The surface that the binder covers, on a molybdenum cofactor guanylyltransferase from a gammaproteobacterium, is mostly helical. It has aromatic and aliphatic side chains in the middle, and acidic and polar ones around the edge.

Here is the target: MTEPSVTALILAGGMGRRMGHQDKGWVSYKGKPLIQHAINTALPQVQDIVISYNQNEVRYSALPYRCATDLTPGFLGPLMGVLSCRKLISTELSFIMPCDTPGLPYDIVSRLLASLGDHELAVVHDGIRLQPLIFLTRTQLIDSIEFYLEAGNRTVAGWLNSMDTVVVDLSDQQSAFWNLNEISQLQD

And here is our starting design, a 67-residue minibinder: EEEFTEEEDFMMRVLVRLFFFVRARLNDEAAIERLVDFFARKFGGAREDSRYRRRFLELFREYRRRQ

Modelled complex:
């Protein structure tokens, strides 16, 4: 039984939070930077890890993983980050994940893979909302992002809707999908 | 009938579908030109290679019938 090879693409940039251009990858949570939590979650599930970042080159270059910054500068959204890492990925599939969701399950890649079938892309729904930055895609599909962006589009949800996407219901793991900004509402 | 690699065929199908999601207002000739130009730039195909133009036209007609 041969499973397809997967690279995790960790998005260290923010998702347009009101904190501006803060590099959340190096914010500490439970004694470790968020990027380290993301790496620890992804590492047992994938064959390779690449990191999209926009700040703190020295810190990211010290990690033992290949990293890329946006091909076109100026915070153009997460799809630019995904596209900018494309040339670093040689596996059949790519798993896109944010770094600010430190509770991501250690079985998430296998859950998405089980539902992917002949579809091009599998995206998480946590029972409350779609998680547009948590998806498993055929790596080739990333090349289409350039066409999408050149046509003047930017949203991840729009790109997902234009692809052959299966929505994977992970409501049984709903509590795993909080992000760091939502933690402040729970009172540290 | 015409030979394309699996990689080429996959991406041509993806790009046609994506075009219909993002660009509704070009006539077919303009749309095909844009797809051919993008494919040549991104994947190195020759712009004058009529195989790509013919295939994009076939895919356009196929998707239109399914709408």
């Amino acid at each position: 039984m041969t499973e397809p090879s997967v690279t995790a693409l960790i998005l260290a940039g923010g998702m347009g939070r009101r904190m501006g251009h803060q590099d959340k990858g190096w914010v500490s949570y439970k004694g470790k930077p968020l990027i380290q939590h993301a790496i620890n979650t992804a590492l047992p599930q994938v064959q390779d890890i690449v990191i999209s970042y926009n700040q703190n080159e020295v810190r990211y270059s010290a990690l033992p993983y290949r990293c890329a910054t946006d091909l076109t500068p100026g915070f153009l959204g997460p799809l630019m980050g995904v596209l900018s890492c494309r040339k670093l990925i040689s596996t059949e599939l790519s798993f896109i994940m944010p770094c600010d969701t430190p509770g991501l399950p250690y079985d998430i890649v296998s859950r998405l893979l089980a539902s992917l079938g002949d579809h091009e892309l599998a995206v998480v729904h946590d029972g409350i909302r779609l998680q547009p930055l948590i998806f498993l895609t055929r790596t080739q599909l990333i090349d289409s992002i350039e066409f999408y962006l050149e046509a003047g589009n930017r949203t991840v949800a729009g790109w997902l809707n234009s692809m052959d996407t299966v929505v994977v219901d992970l409501s049984d793991q709903q509590s795993a999908f909080w992000n760091l900004n939502e933690i402040s509402q729970l009172q540290d | 009938e015409e030979e394309f690699t699996e990689e080429e065929d996959f991406m041509m199908r993806v790009l046609v579908r994506l075009f219909f999601f993002v660009r509704a207002r070009l006539n077919d000739e303009a749309a095909i030109e844009r797809l051919v130009d993008f494919f040549a730039r991104k994947f190195g195909g020759a712009r004058e290679d009529s195989r790509y133009r013919r295939r994009f036209l076939e895919l356009f007609r196929e998707y239109r019938r399914r709408q």

The binder's first helix lies across target residues L141, F147, Y148 and M163, and its second helix reaches the acidic D143, E146 and E150. Each trial mutates the baseline, meaning the best design so far, and is compared with it. Nobody has measured binding here; every structure and outcome comes from a prediction model.

## Trial 1: positions 17 and 38

We begin with R to K at position 17 and F to A at position 38. In the model, they render the binder far less sticky toward the target. K17, on the first helix, keeps the salt bridge to target E120 but lacks arginine's hydrogen bond to the S162 backbone. On the second helix, F38 lies against target E146, F147 and E150, whereas A38 reaches only F147. Binder F19 also loses F147. We cannot divide the blame between the mutations.

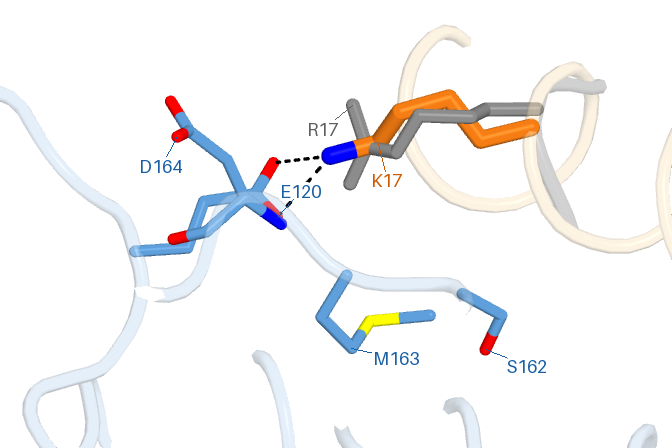
R to K at position 17 near target E120 and S162, with the old side chain gray, the new one orange and target residues blue. Only one of the repeated predictions is pictured each time, with dashes for its possible hydrogen bonds; the text counts only contacts that most of the models share.

## Trial 2: positions 23 and 43

Next come R to M at position 23 and F to M at position 43. Binding-wise, this variant is predicted to be severely impaired. In the baseline, R23 just grazes target A151, and F43 rests against D143. The model cannot place the variant reliably, so we have no new contacts to read. Losing a rigid ring or a positive charge might each matter.

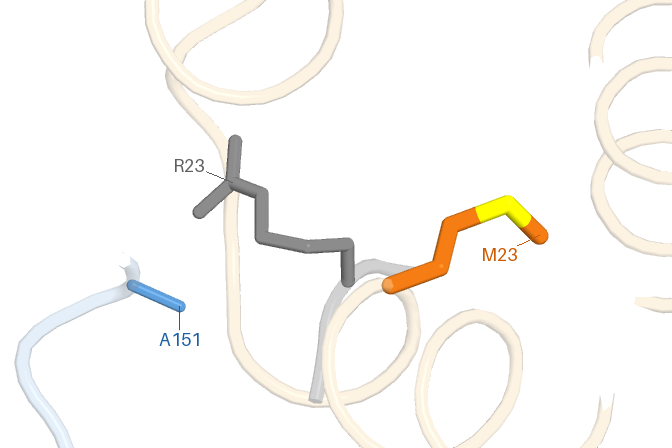
R to M at position 23, beside target A151.

## Trial 3: position 21

F to W at position 21: no real change in predicted binding. F21, on the first helix, touches target N161 and S162, and the larger tryptophan adds Y148 and G158. There seems to be room for a bigger ring, but extra contact brings no clear benefit, and we keep F21.

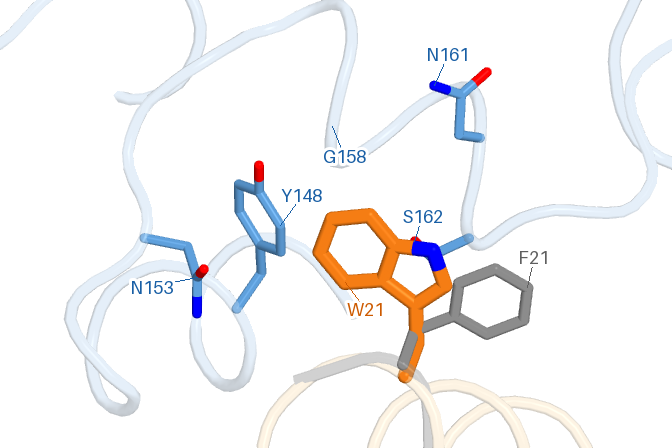
F to W at position 21, among target Y148, G158, N161 and S162.

## Trial 4: positions 14 and 38

According to the prediction, V to M at position 14 with F to Y at position 38 makes the binder much worse at holding the target. V14 nestles against the hydrophobic L141 and M163 of the target, where a longer chain may not fit. Tyrosine, meanwhile, adds a hydroxyl to a ring that sits by target E146 and E150. The variant's placement is too uncertain to tell us which matters.

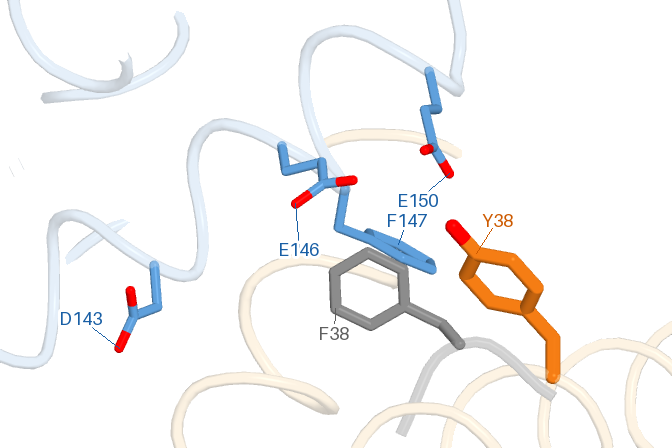
F to Y at position 38, overlaid on the baseline pose near target E146, F147 and E150.

## Trial 5: positions 10 and 17

It would seem that F to L at position 10 with R to Q at position 17 leaves predicted affinity far lower. F10 spreads over target E120, R138, Q140 and L141, and leucine offers less surface. Glutamine lacks the charge that R17 pairs with E120. Both are plausible costs, though no dependable complex emerges to check them against.

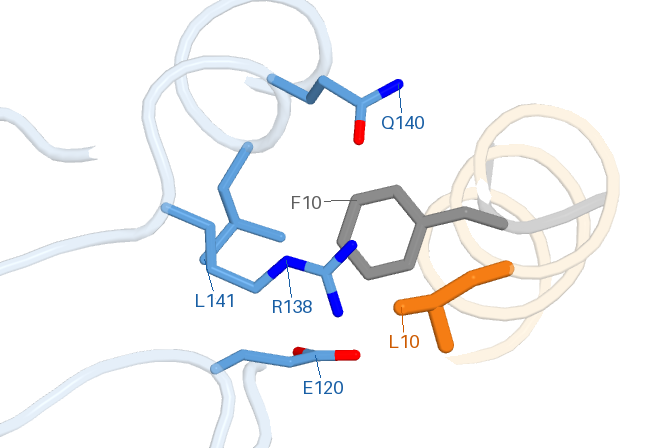
F to L at position 10, overlaid on the baseline pose near target E120, R138, Q140 and L141.

## Trial 6: positions 7 and 17

For E to Q at position 7 with R to H at position 17, the model flags a possible large loss of affinity. E7, near the start of the first helix, touches target Q140. Histidine is shorter than arginine and mostly uncharged, so it probably cannot maintain the bridge to target E120. The binding geometry is again unresolved, and Q7 may contribute.

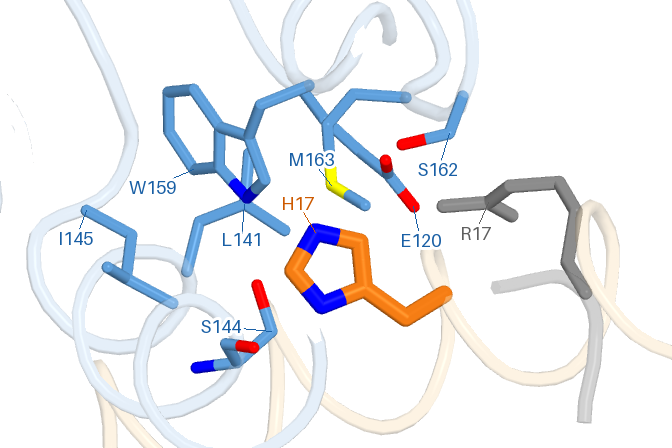
R to H at position 17, overlaid on the baseline pose near target E120, S162 and M163.

## Trial 7: positions 18, 23 and 42

Now take L to F at position 18, R to F at position 23 and K to T at position 42. As modelled, they render the binder much less sticky. L18 sits centrally, among target S144, F147, Y148 and M163, where a ring could be crowded. The other mutations remove positive charges, including the one K42 pairs with target D143 and E146. Without a trustworthy arrangement for the variant, these remain guesses.

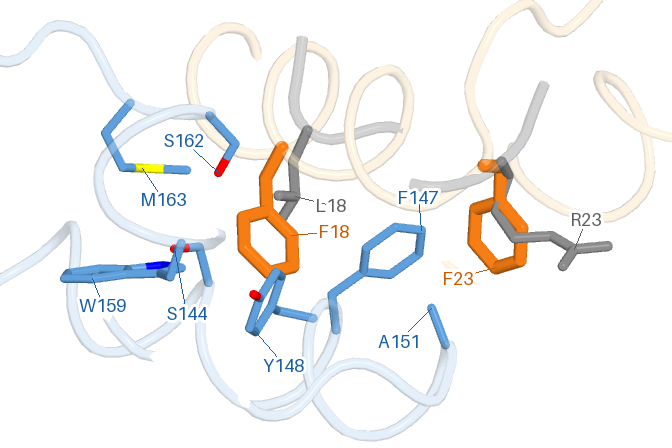
L to F at position 18 and R to F at position 23, overlaid on the baseline pose near target F147, Y148, A151 and M163.

## Trial 8: position 14

With V to L at position 14 alone, predicted binding is badly impaired. The model no longer settles on a way to dock the binder. Leucine is hydrophobic like valine, but one carbon larger and branched farther out, so I infer that the space by target L141 and M163 is particular about shape.

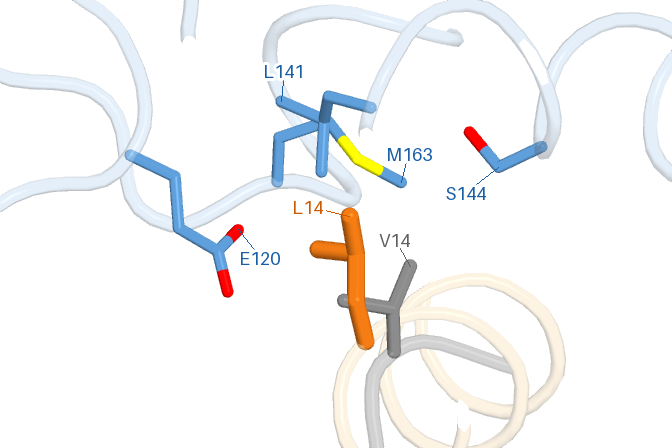
V to L at position 14, overlaid on the baseline pose near target L141, S144 and M163.

## Trial 9: positions 7, 18 and 22

E to Y at position 7, L to I at position 18 and V to M at position 22: a better binder, by prediction. Y7 keeps the contact with target Q140 and adds a hydrogen bond to D143, while removing a negative charge near that acid. I18 has the same neighbours as leucine. M22 keeps target A151 and N153 but gives up Y148, and binder M11 loses Q140. The hydrogen bond is an attractive explanation, but it is not tested alone. All three mutations enter the baseline.

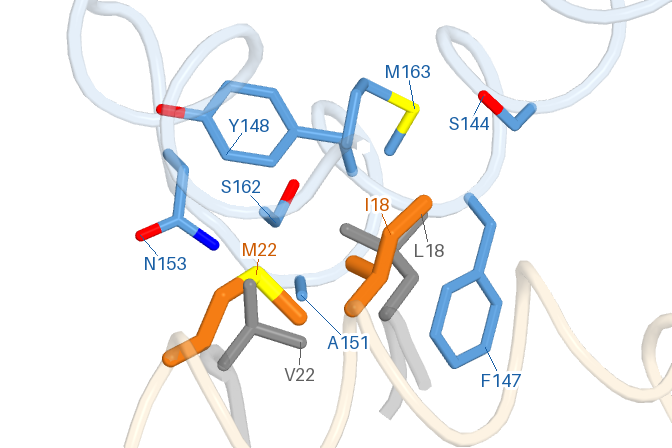
L to I at position 18 and V to M at position 22, near target F147, Y148, A151 and N153.

## Trial 10: positions 14 and 38

The prediction is that V to L at position 14 with F to A at position 38 makes the binder worse at holding the target. L14 adds target S144 to its neighbours, while binder I18 trades S144 for S162 and F10 loses E120 and L141. A38 gives up target E146 and E150, and binder F39 and K42 gain F147. The shifts around L14 fit the idea of crowding, although the mutations are not separated.

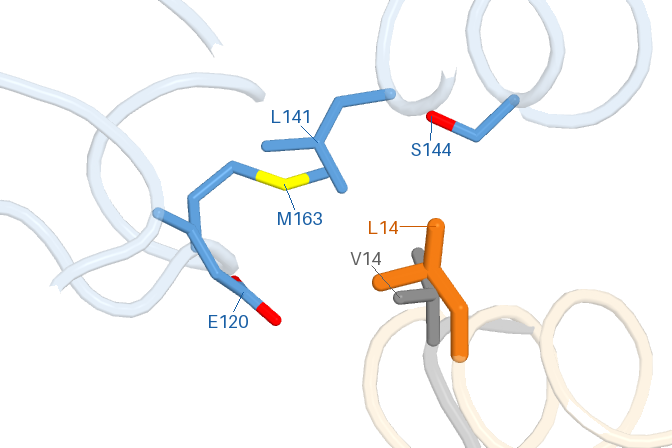
V to L at position 14, near target L141, S144 and M163.

## Trial 11: positions 15, 17 and 21

L to H at position 15, R to K at position 17 and F to Y at position 21 would seem to leave computed affinity lower. H15 still meets target S144 and F147, but puts a polar ring where a hydrophobic chain lay. K17 holds E120 without the hydrogen bond to the S162 backbone, and Y21 keeps the neighbours of F21. Either the polarity or the missing bond could be the cost.

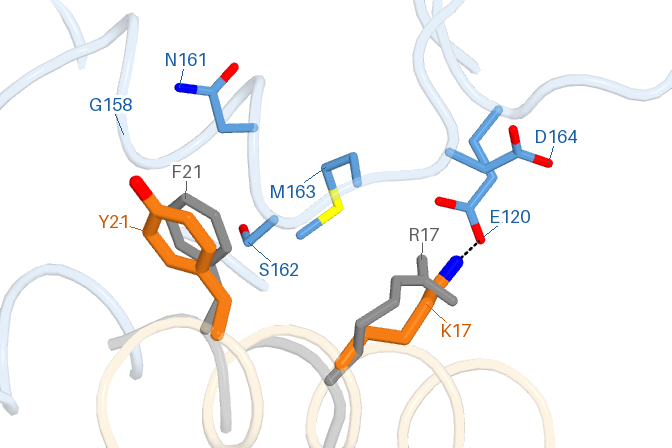
F to Y at position 21 and R to K at position 17, near target E120, G158, N161 and S162.

## Trial 12: positions 7, 38 and 41

For Y to F at position 7, F to M at position 38 and R to L at position 41, the prediction flags a possible affinity loss. F7 touches target D143 but has no hydroxyl to bond with it. M38 keeps the old ring's neighbours, and L41 forfeits the salt bridge to target E150. Elsewhere, binder M11, F39 and K42 gain F147, while I18 loses it, M22 loses N153 and K42 loses E146. Weaker pairing with the target's acids is a plausible reading.

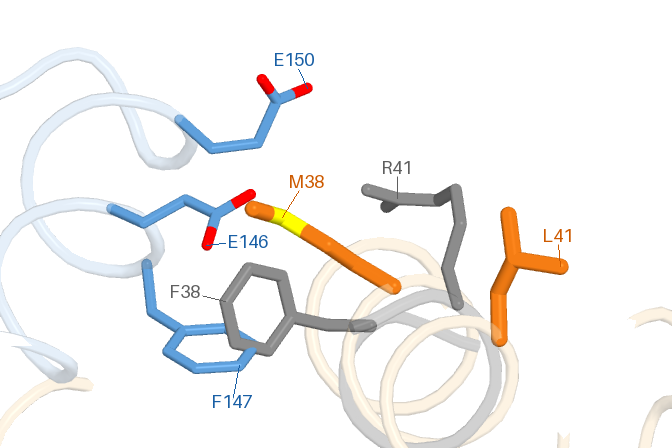
F to M at position 38 and R to L at position 41, near target E146, F147 and E150.

## Trial 13: position 14

In the model, V to T at position 14 renders the binder less sticky. T14 keeps target M163 but loses L141. Threonine has nearly valine's shape, with a hydroxyl replacing a methyl, so this site appears to need nonpolar character as well as the right size.

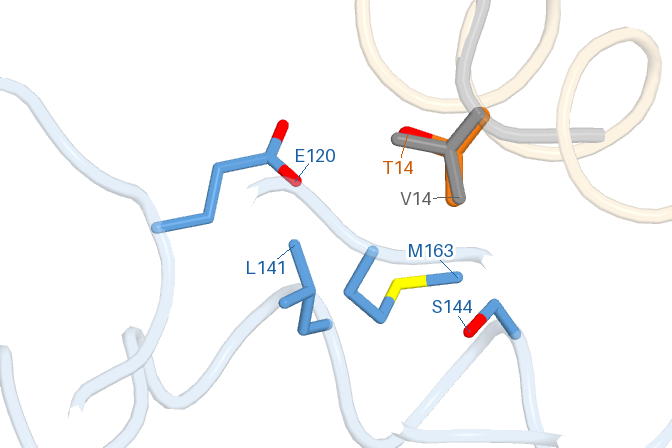
V to T at position 14, near target L141 and M163.

## Trial 14: positions 19 and 38

With F to A at both positions 19 and 38, predicted binding is improved. A19 lets go of target F147, and A38 keeps F147 while dropping E146 and E150. Binder K42 gains F147, but I18 loses it along with S144, and F10 loses E120. These mostly lost contacts do not explain the gain; perhaps less bulk around F147 lets the helices settle. A38 also appears in the poorer variants of trials 1 and 10, so its company may matter. Both alanines join the baseline.

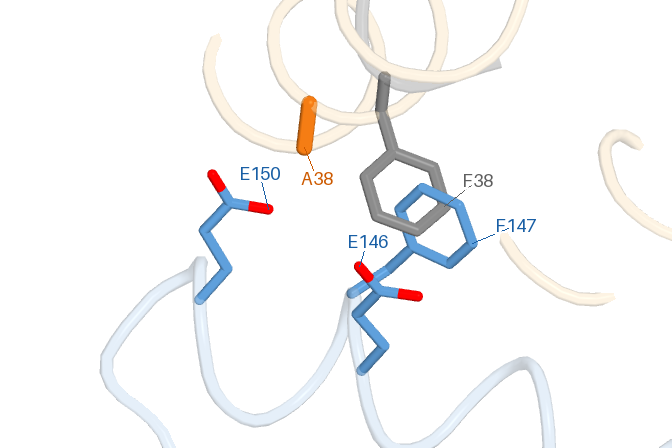
F to A at position 38, near target E146, F147 and E150.

## Trial 15: positions 25, 34 and 41

R to F at position 25, R to W at position 34 and R to Y at position 41: a much worse binder in the prediction. F25 loses arginine's faint touch on target N161. W34 reaches F147 but gives up a hydrogen bond to the A151 backbone, and Y41 loses the salt bridge to E150. Binder F21 gains Y148. Added aromatic contact apparently cannot repay the loss of these charged side chains.

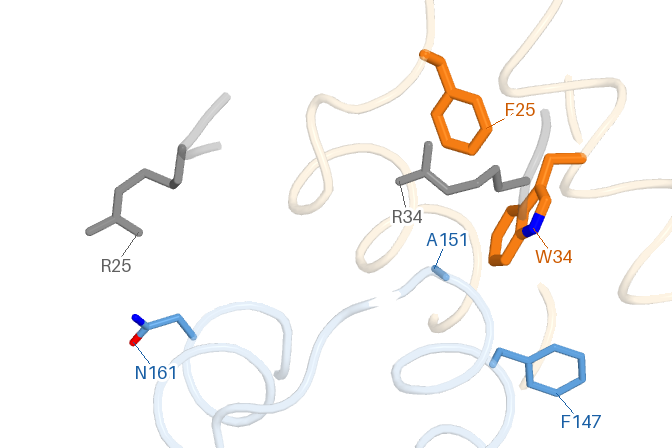
R to W at position 34 and R to F at position 25, near target F147, A151 and N161.

## Trial 16: position 52

According to the model, Y to I at position 52 makes the binder better at holding the target. This position is on the third helix, and neither side chain keeps up any contact with the target, so the interface offers no explanation. An effect on the binder's own fold is conceivable. We carry I52 forward.

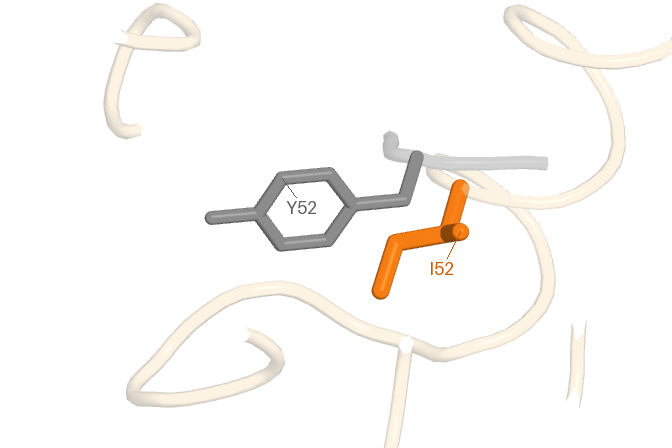
Y to I at position 52, with no target residue close enough to draw.

## Trial 17: position 17

It would seem that R to A at position 17 leaves predicted affinity far lower. Alanine cannot form the salt bridge to target E120, and the binder's position becomes uncertain. Because this mutation comes alone, it is our clearest evidence that the side chain here matters.

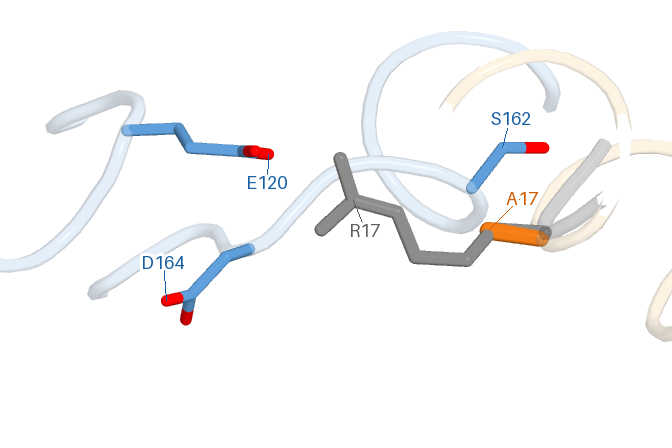
R to A at position 17, overlaid on the baseline pose near target E120, S162 and D164.

## Trial 18: positions 17, 27 and 51

For R to K at position 17, N to Q at position 27 and R to L at position 51, the model flags little or no change in affinity. K17 preserves the bridge to target E120, though binder I18 loses S162. Position 27, in a loop, and position 51, on the third helix, make no lasting target contact before or after. In this baseline R17 already lacks its hydrogen bond to S162, which may be why lysine is tolerated. We keep the baseline.

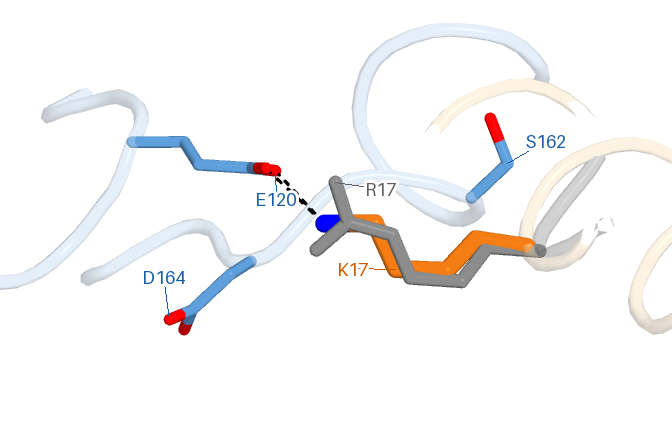
R to K at position 17, near target E120, S162 and D164.

## What this target wants

The best design comes from trial 16 and carries Y7, I18, A19, M22, A38 and I52. Its predicted binding is far better than at the start, and the model is confident of its interface.

Its sequence is: EEEFTEYEDFMMRVLVRIAFFMRARLNDEAAIERLVDAFARKFGGAREDSRIRRRFLELFREYRRRQ

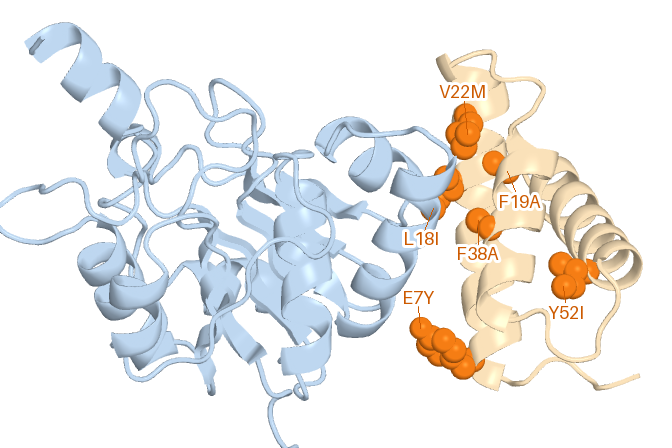
The final complex, with the target pale blue, the binder pale orange and side chains that differ from the start as orange spheres.

The predictions favor a closely fitted hydrophobic centre. Binder position 14 wants the small, nonpolar valine against target L141 and M163. I18 lies against Y148 and M163, and M22 covers A151 and N153. Target F147 is surrounded by binder M11, L15, L35, A38 and F43, with alanine at 19 and 38 favored as a pair. Position 21 accepts phenylalanine or tryptophan near target N161.

Around that centre, the predictions favor partners for the target's acids. The best supported is a long, positive side chain at binder position 17, facing E120. The favored design also pairs R41 with E150, K42 with E146 and the hydroxyl of Y7 with D143, although these positions are only tested in groups.

On this computed evidence, avoid larger or polar side chains at position 14, uncharged ones at 17, and trading the edge arginines together for aromatic rings. And be wary of adding bulk just to touch more of the target, since more contact need not mean better predicted binding.